# A nanobody against adenylyl-sulfate kinase, position by position

The starting design is a nanobody that sits across two helices of adenylyl-sulfate kinase and cradles the target's proline-rich C-terminal tail.

Target sequence: MPERRGRGWAIWITGLPASGKSTIARGLARELTRMGIKVQVLESDELRRILTPNPTYTEEERDWFYHVMAWIGWLLVKNGVNVIFDATANRRAYRERARRLVGPDRFMEIYARCPLEVCMGRDRKGIYRLALEGKAKTVPGLQAPYEEPLEPDVVVDTSEMGPGECVKVVLKALLDRFYGGHPPGPLEGLKGP

Starting nanobody: QLQLVESGGGLVQAGGSLRLSCTASGSASEMGWFRQGPGKEREFVASIFFLLGSTYYADSVKGRFTISRDNAKNTLYLQMNSLKSEDTAVYYCAADTLTPSEELETHWGKGTRVTVSS

The predicted pose of the binder on its target:
Amino acid sequence: MPERRGRGWAIWITGLPASGKSTIARGLARELTRMGIKVQVLESDELRRILTPNPTYTEEERDWFYHVMAWIGWLLVKNGVNVIFDATANRRAYRERARRLVGPDRFMEIYARCPLEVCMGRDRKGIYRLALEGKAKTVPGLQAPYEEPLEPDVVVDTSEMGPGECVKVVLKALLDRFYGGHPPGPLEGLKGP
Amino acid sequence: QLQLVESGGGLVQAGGSLRLSCTASGSASEMGWFRQGPGKEREFVASIFFLLGSTYYADSVKGRFTISRDNAKNTLYLQMNSLKSEDTAVYYCAADTLTPSEELETHWGKGTRVTVSS
Repeated sequence: MPERRGRGWAIWITGLPASGKSTIARGLARELTRMGIKVQVLESDELRRILTPNPTYTEEERDWFYHVMAWIGWLLVKNGVNVIFDATANRRAYRERARRLVGPDRFMEIYARCPLEVCMGRDRKGIYRLALEGKAKTVPGLQAPYEEPLEPDVVVDTSEMGPGECVKVVLKALLDRFYGGHPPGPLEGLKGP
Repeated sequence: QLQLVESGGGLVQAGGSLRLSCTASGSASEMGWFRQGPGKEREFVASIFFLLGSTYYADSVKGRFTISRDNAKNTLYLQMNSLKSEDTAVYYCAADTLTPSEELETHWGKGTRVTVSS
């Protein structure tokens, strides 16, 4: 084996569909990159295009899908790559599996909290509209359960805060937890010519 | 292309103070100061991240130098107090930006000379 790198960390950003998870995940990844912190976003919609191109969204398929997603995240973390999980993952068990695999000391759960009614008004992808028209049948928080985090590490109320402020709140908590409030500085790391 | 213009260098007696400025032509995620003394390699002095305001200092300047910024003017400052002859150097402003391919790119100013006489 090549010499082992230190472990990465992982965060899971959960919330109802249209709660602002993906906007926060992308903004956070961008800010971490600016700090020289490498991160991989694992976004469930993208992974489904490869892993389940004809999705059924049965409980069995979701359990399998989120297990694979958690496993991919764990493989990245154990090899020193930091991970942002961007997925509703409507059952607590799905998110807790990732916590157990990665290790609780290297894992944070972020709740993008948004009332269902507000999420339905933000329905840019039309997922709630399709559900109300009878064309989608397993939408979390509507036809399928959504199990809120019991003890999230961070809660951001996306109905009350803009995306930039949400990102700053999550970033501050992440840096405190994994970097002691003092992340690596890319300029500090440069050597002279 | 990001342009960085330093100012505020000069001659100062040991124990004195100077304030360096660096004006940027655009936004950067982190800005900082390096210095190169006579016959020495360029070394890190201090930096600041703009989003959260986190600051970093070399051990040799900690407690004597303060980095700060004015976002409205795109200007970085280095307040240098209790100057020593060892602080004599050309001071360079540096800034990191994110390229369209999301890679960090470091930009450098031309430098401003600080001479600390005993």

Numbering is sequential along each chain and follows no antibody scheme. All structures and effects on binding here are computed, not measured.

Binder residues E30, F34, F44, S47, A94 and D96 surround L187 in the target's tail. In CDR2, F49, L51 and L52 lie against the target helices, with Y56 along the tail. From CDR3, L98 and L104 meet target R34, and T106 touches target L190. Each candidate is made from the best design so far, the incumbent, and compared with it.

## CDR2 and the edge of CDR3

The first candidate combines G53D in CDR2 with E102G in CDR3 and is expected to enhance affinity. Position 53 has no lasting target contact either way, while 102 goes from grazing target R30 and T33 to grazing G36. The pose shifts: binder E30 loses its hydrogen bond to the target's L187 backbone and gains a salt bridge to K191, though it also nears the like-charged E188. Neither replacement can take the credit alone here, and both are carried forward.

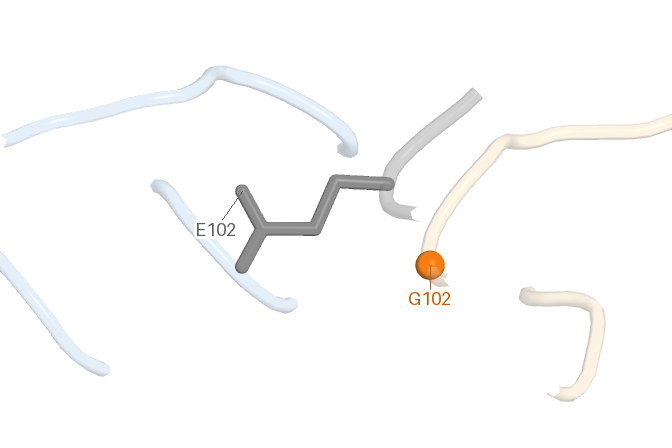
E102G, with the old binder laid onto the new pose and no target residue near enough to draw; close-ups show old side chains in gray, new ones in orange and target residues in blue. Dashes in these pictures mark polar contacts in a single prediction; the text counts only contacts that most of the models share.

F49W gives a far poorer predicted binder. The incumbent's phenylalanine rests against target M35, L175 and P183, a nonpolar patch well suited to a plain aromatic ring. Tryptophan yields no reliable pose, perhaps because its larger ring system does not fit.

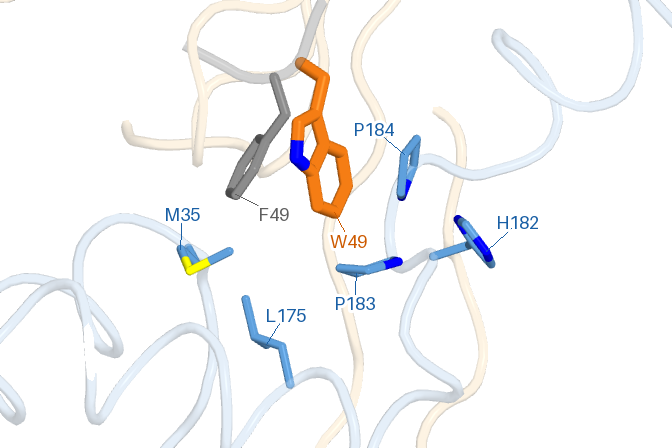
F49W with target M35, L175, H182, P183 and P184.

Restoring glycine with D53G is expected to reduce affinity sharply. The aspartate therefore matters, at least alongside binder G102, although it has no stable partner on the target. The contacts do not explain why.

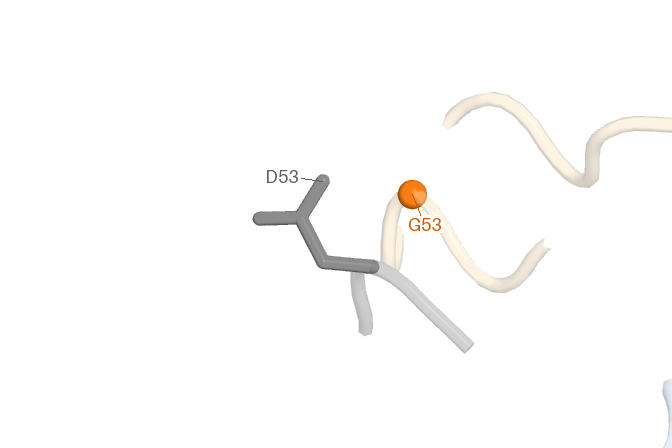
D53G, with no target residue close enough to draw.

Together, S47W and G102Q make a much poorer predicted binder. Binder S47 hydrogen-bonds to target K191, and G102 just brushes target G36. Losing that bond or adding bulk at either site could be why the candidate cannot be placed confidently.

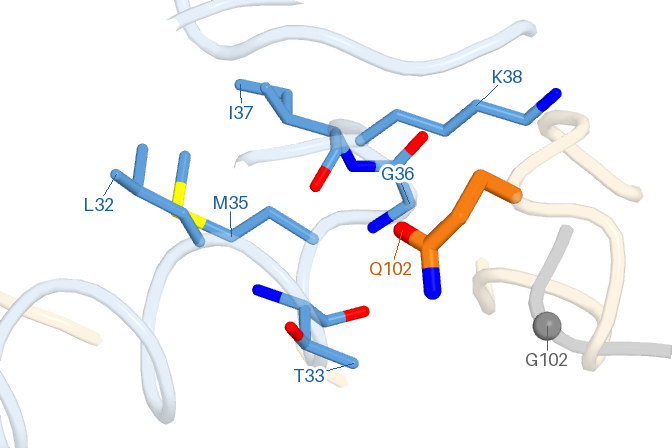
G102Q, laid onto the earlier pose, near target T33, M35, G36 and K38.

## Along the tail and the patch around target M35

T106L is expected to reduce affinity greatly. The binder's threonine lies against target L190, so leucine might seem a natural partner, yet no convincing complex emerges. The longer, differently branched side chain may not suit the space.

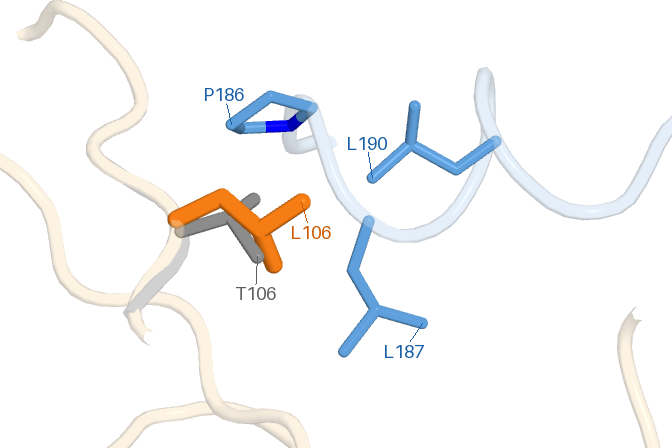
T106L, laid onto the earlier pose, with target P186, L187 and L190.

With F49S, the nanobody is a far poorer predicted binder. A small polar serine probably cannot cover target M35, L175 and P183 as the phenyl ring does, and the pose becomes uncertain.

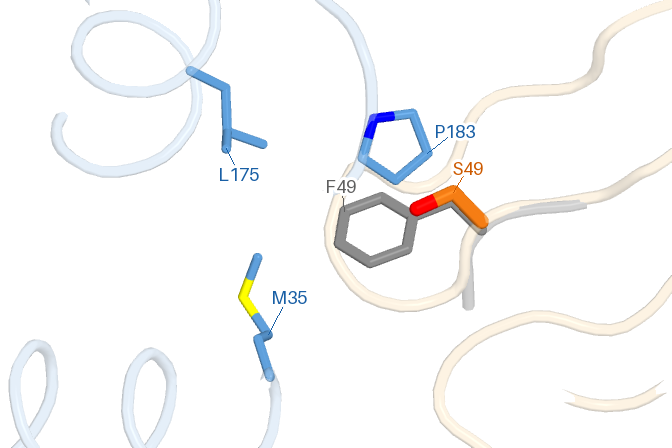
F49S, laid onto the earlier pose, with target M35, L175 and P183.

E105D is expected to reduce affinity by a wide margin. The binder's glutamate only skims target P186, and aspartate keeps the charge while dropping one methylene. So light a contact does not account for the loss of a dependable pose.

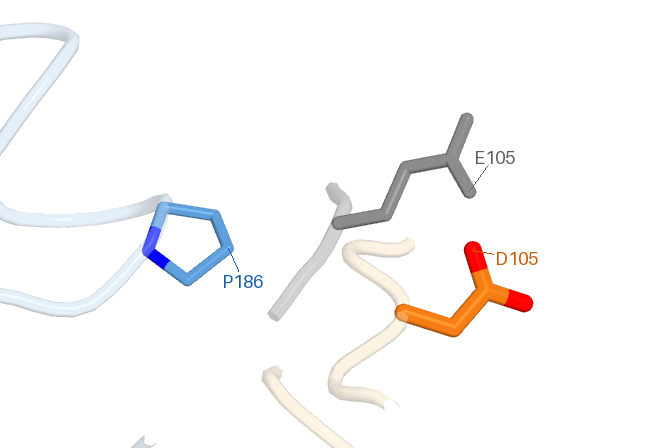
E105D beside target P186.

The F49Y candidate is a much poorer predicted binder. Tyrosine adds only a hydroxyl, but among target M35, L175 and P183 that group may lack both room and a hydrogen-bond partner. Its own placement is too uncertain to check.

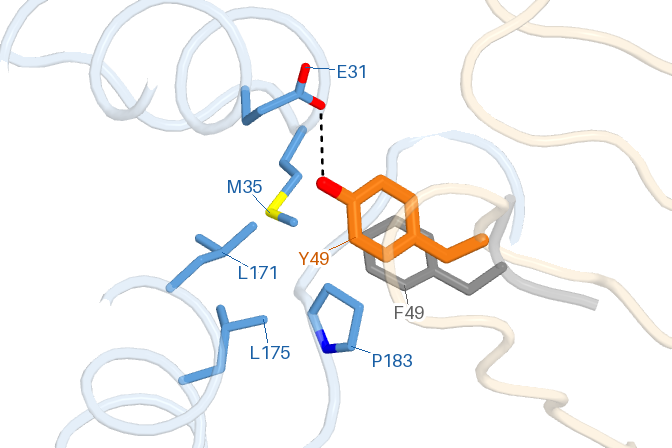
F49Y with target E31, M35, L171, L175 and P183.

Pairing F49L with Y56N is expected to reduce affinity severely. Both of the binder's original rings lean on target P183, and aromatic faces generally pair well with proline. Removing both plausibly undoes that packing, though the cost of each cannot be separated.

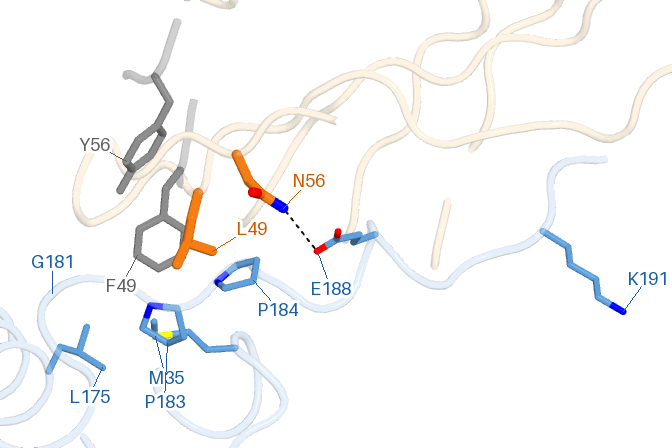
F49L and Y56N with target residues including M35, L175, P183 and P184.

## Around target L187 and the CDR2 rim

D96V leaves predicted affinity about the same. The binder's aspartate contacts target P186 and L187 and hydrogen-bonds to the L187 backbone; valine keeps the packing but cannot make the bond. As the pose shifts, binder E30 regains its own bond to that backbone, while E30 and S47 lose their links to target K191. Gains and losses seem to cancel, and the incumbent keeps D96.

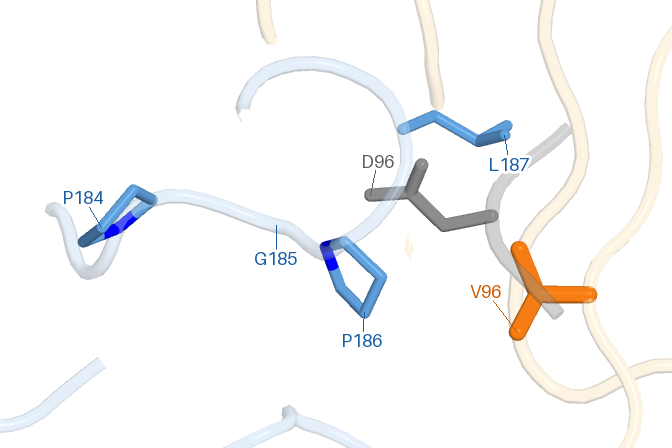
D96V with target P184, G185, P186 and L187.

A candidate carrying E30L and T106W is a far poorer predicted binder. Leucine would relieve the charge repulsion with target E188 but forfeit the salt bridge to K191, and tryptophan puts considerable bulk beside target L190. With no trustworthy pose, either replacement could be responsible.

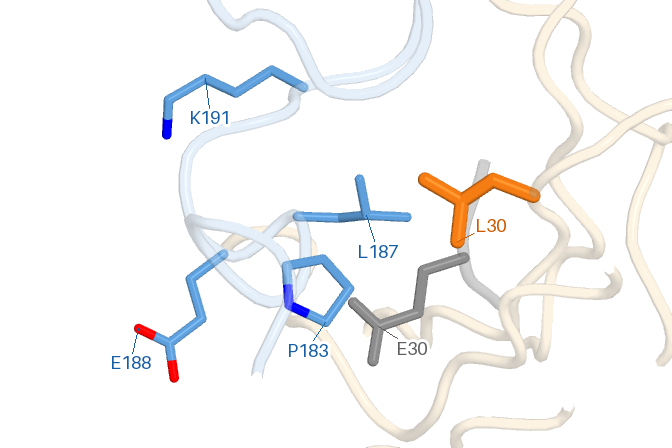
E30L with target P183, L187, E188 and K191.

S54L is expected to enhance affinity. The CDR2 serine makes no persistent contact, whereas leucine lightly reaches target M35, L175, G181, H182 and P183, perhaps extending the nonpolar cover beside binder F49. The pose also moves: binder S29 meets target R34, binder F44 returns to target L187, and binder E30 trades its salt bridge for the L187 backbone bond, away from target E188. The benefit may come partly from this reseating. L54 joins the incumbent.

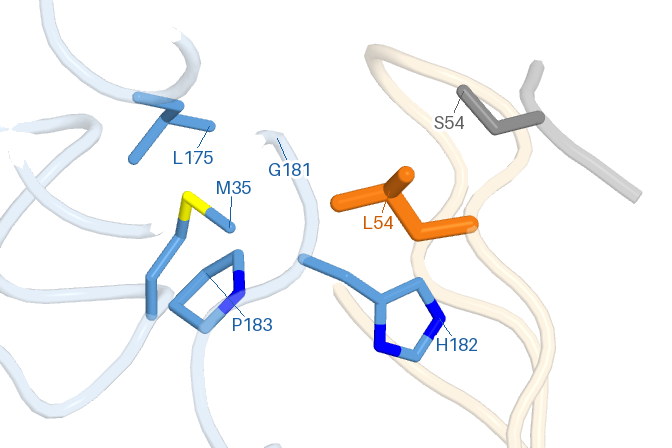
S54L with target M35, L175, G181, H182 and P183.

## CDR3 between the target helix and tail

D96Y produces a much poorer predicted binder. In the new incumbent, D96 sits against target L187. A tyrosine ring is probably too large for that spot, and no clear binding mode remains.

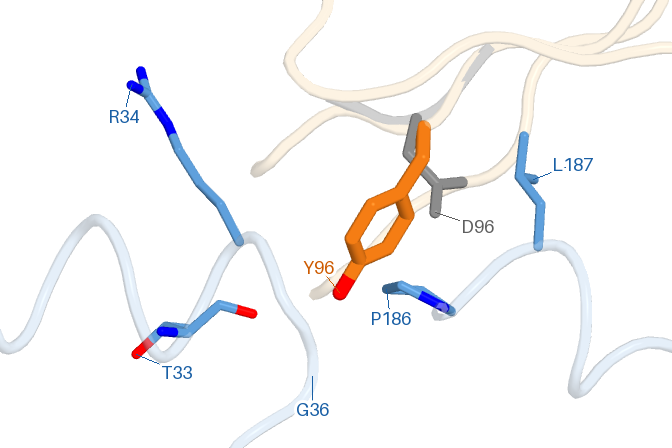
D96Y, laid onto the earlier pose, with target T33, R34, G36, P186 and L187.

L104D is expected to reduce affinity steeply. The binder's leucine spans target R34 and P186, linking helix and tail. Aspartate could in principle pair with the arginine, but it gives no credible pose, suggesting that nonpolar packing matters more here than complementary charge.

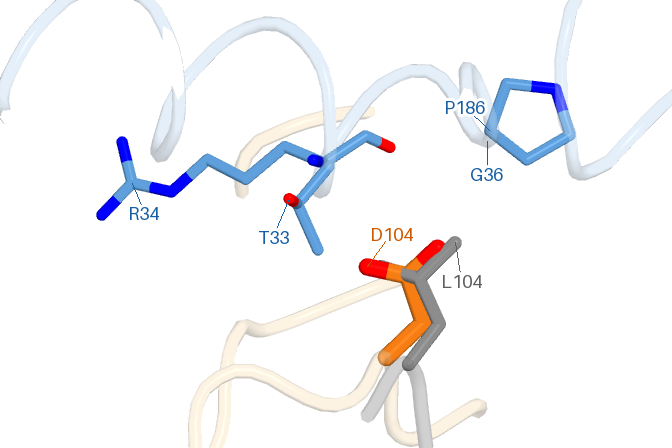
L104D with target T33, R34, G36 and P186.

The replacement L98F makes a far poorer predicted binder. Leucine nestles against target R30, T33 and R34 on the helix surface. Phenylalanine is also hydrophobic, but its broad, rigid ring may fit that surface badly; the complex is too uncertain to show how.

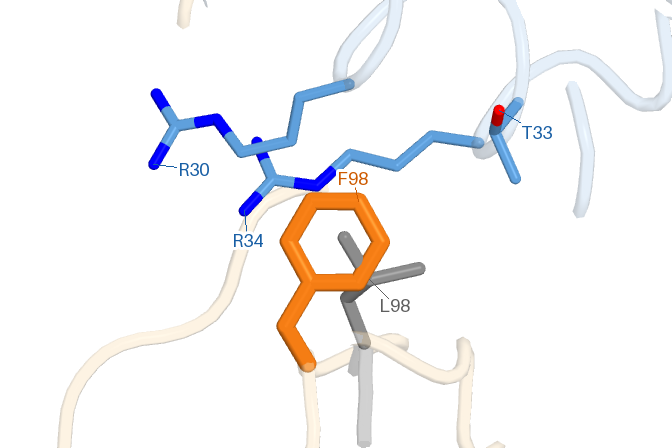
L98F with target R30, T33 and R34.

D96V, now in the presence of binder L54, is expected to enhance affinity. Both side chains contact target L187, and binder L51 gains a contact with target K168. Unlike in the earlier comparison, the aspartate has no hydrogen bond to the target to give up, so valine plausibly removes a charge beside a leucine at little cost. V96 is carried forward.

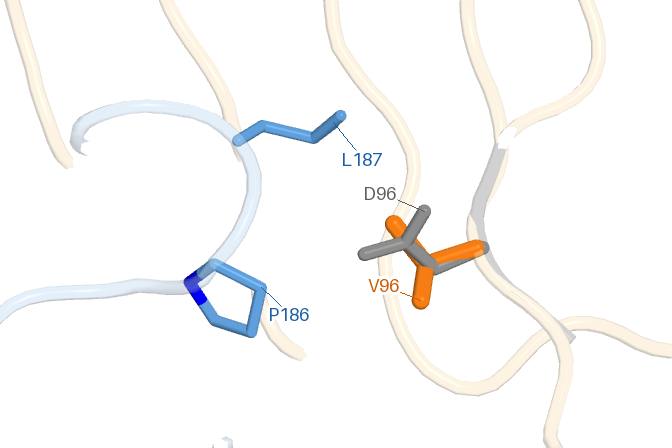
D96V with target P186 and L187.

T106V makes essentially no difference to predicted affinity. Valine has nearly the shape of threonine and keeps the contact with target L190, which binder W108 now touches too. Set against the leucine result, this suggests that compact shape matters more than the hydroxyl. The incumbent retains T106.

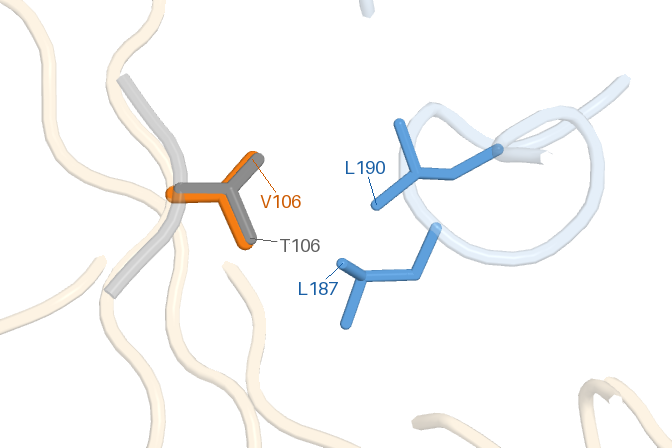
T106V with target L187 and L190.

## The interface as a whole

The best design carries G53D, S54L, D96V and E102G, and is a far better predicted binder than the start.

Final nanobody: QLQLVESGGGLVQAGGSLRLSCTASGSASEMGWFRQGPGKEREFVASIFFLLDLTYYADSVKGRFTISRDNAKNTLYLQMNSLKSEDTAVYYCAAVTLTPSGELETHWGKGTRVTVSS

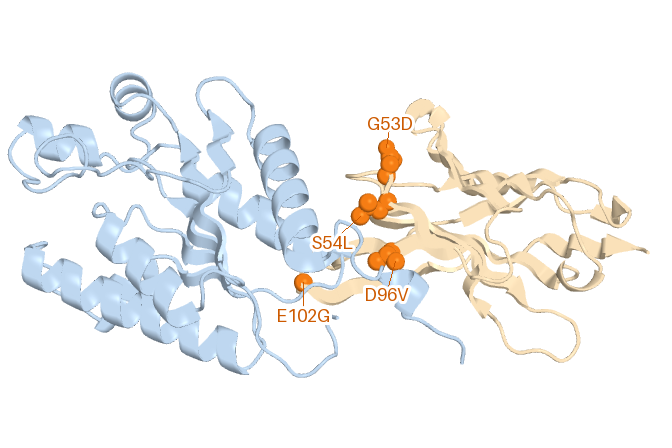
The final complex, with the target in pale blue, the binder in pale orange and side chains that differ from the start as orange spheres.

The predictions favor a snug, largely nonpolar cradle for target L187, built from binder F34, F44, S47, A94 and V96, with binder E30 hydrogen-bonding to the target backbone. A compact threonine or valine at binder position 106 suits the neighboring target L190.

Against the target helices, they favor phenylalanine at binder position 49 and leucines at 98 and 104, while binder L51 and L52 add packing and Y56 lines the tail. Leucine is preferred at binder position 54, and valine at 96 shows its advantage only once that leucine is present. Binder D53 and E105 are worth keeping despite making little or no contact.

They disfavor extra bulk at binder positions 49, 96, 98 and 106, a hydroxyl-bearing side chain at 49, and aspartate at 104. Hydrophobicity alone appears insufficient for this target: the side chain also needs the size and shape of the space it fills.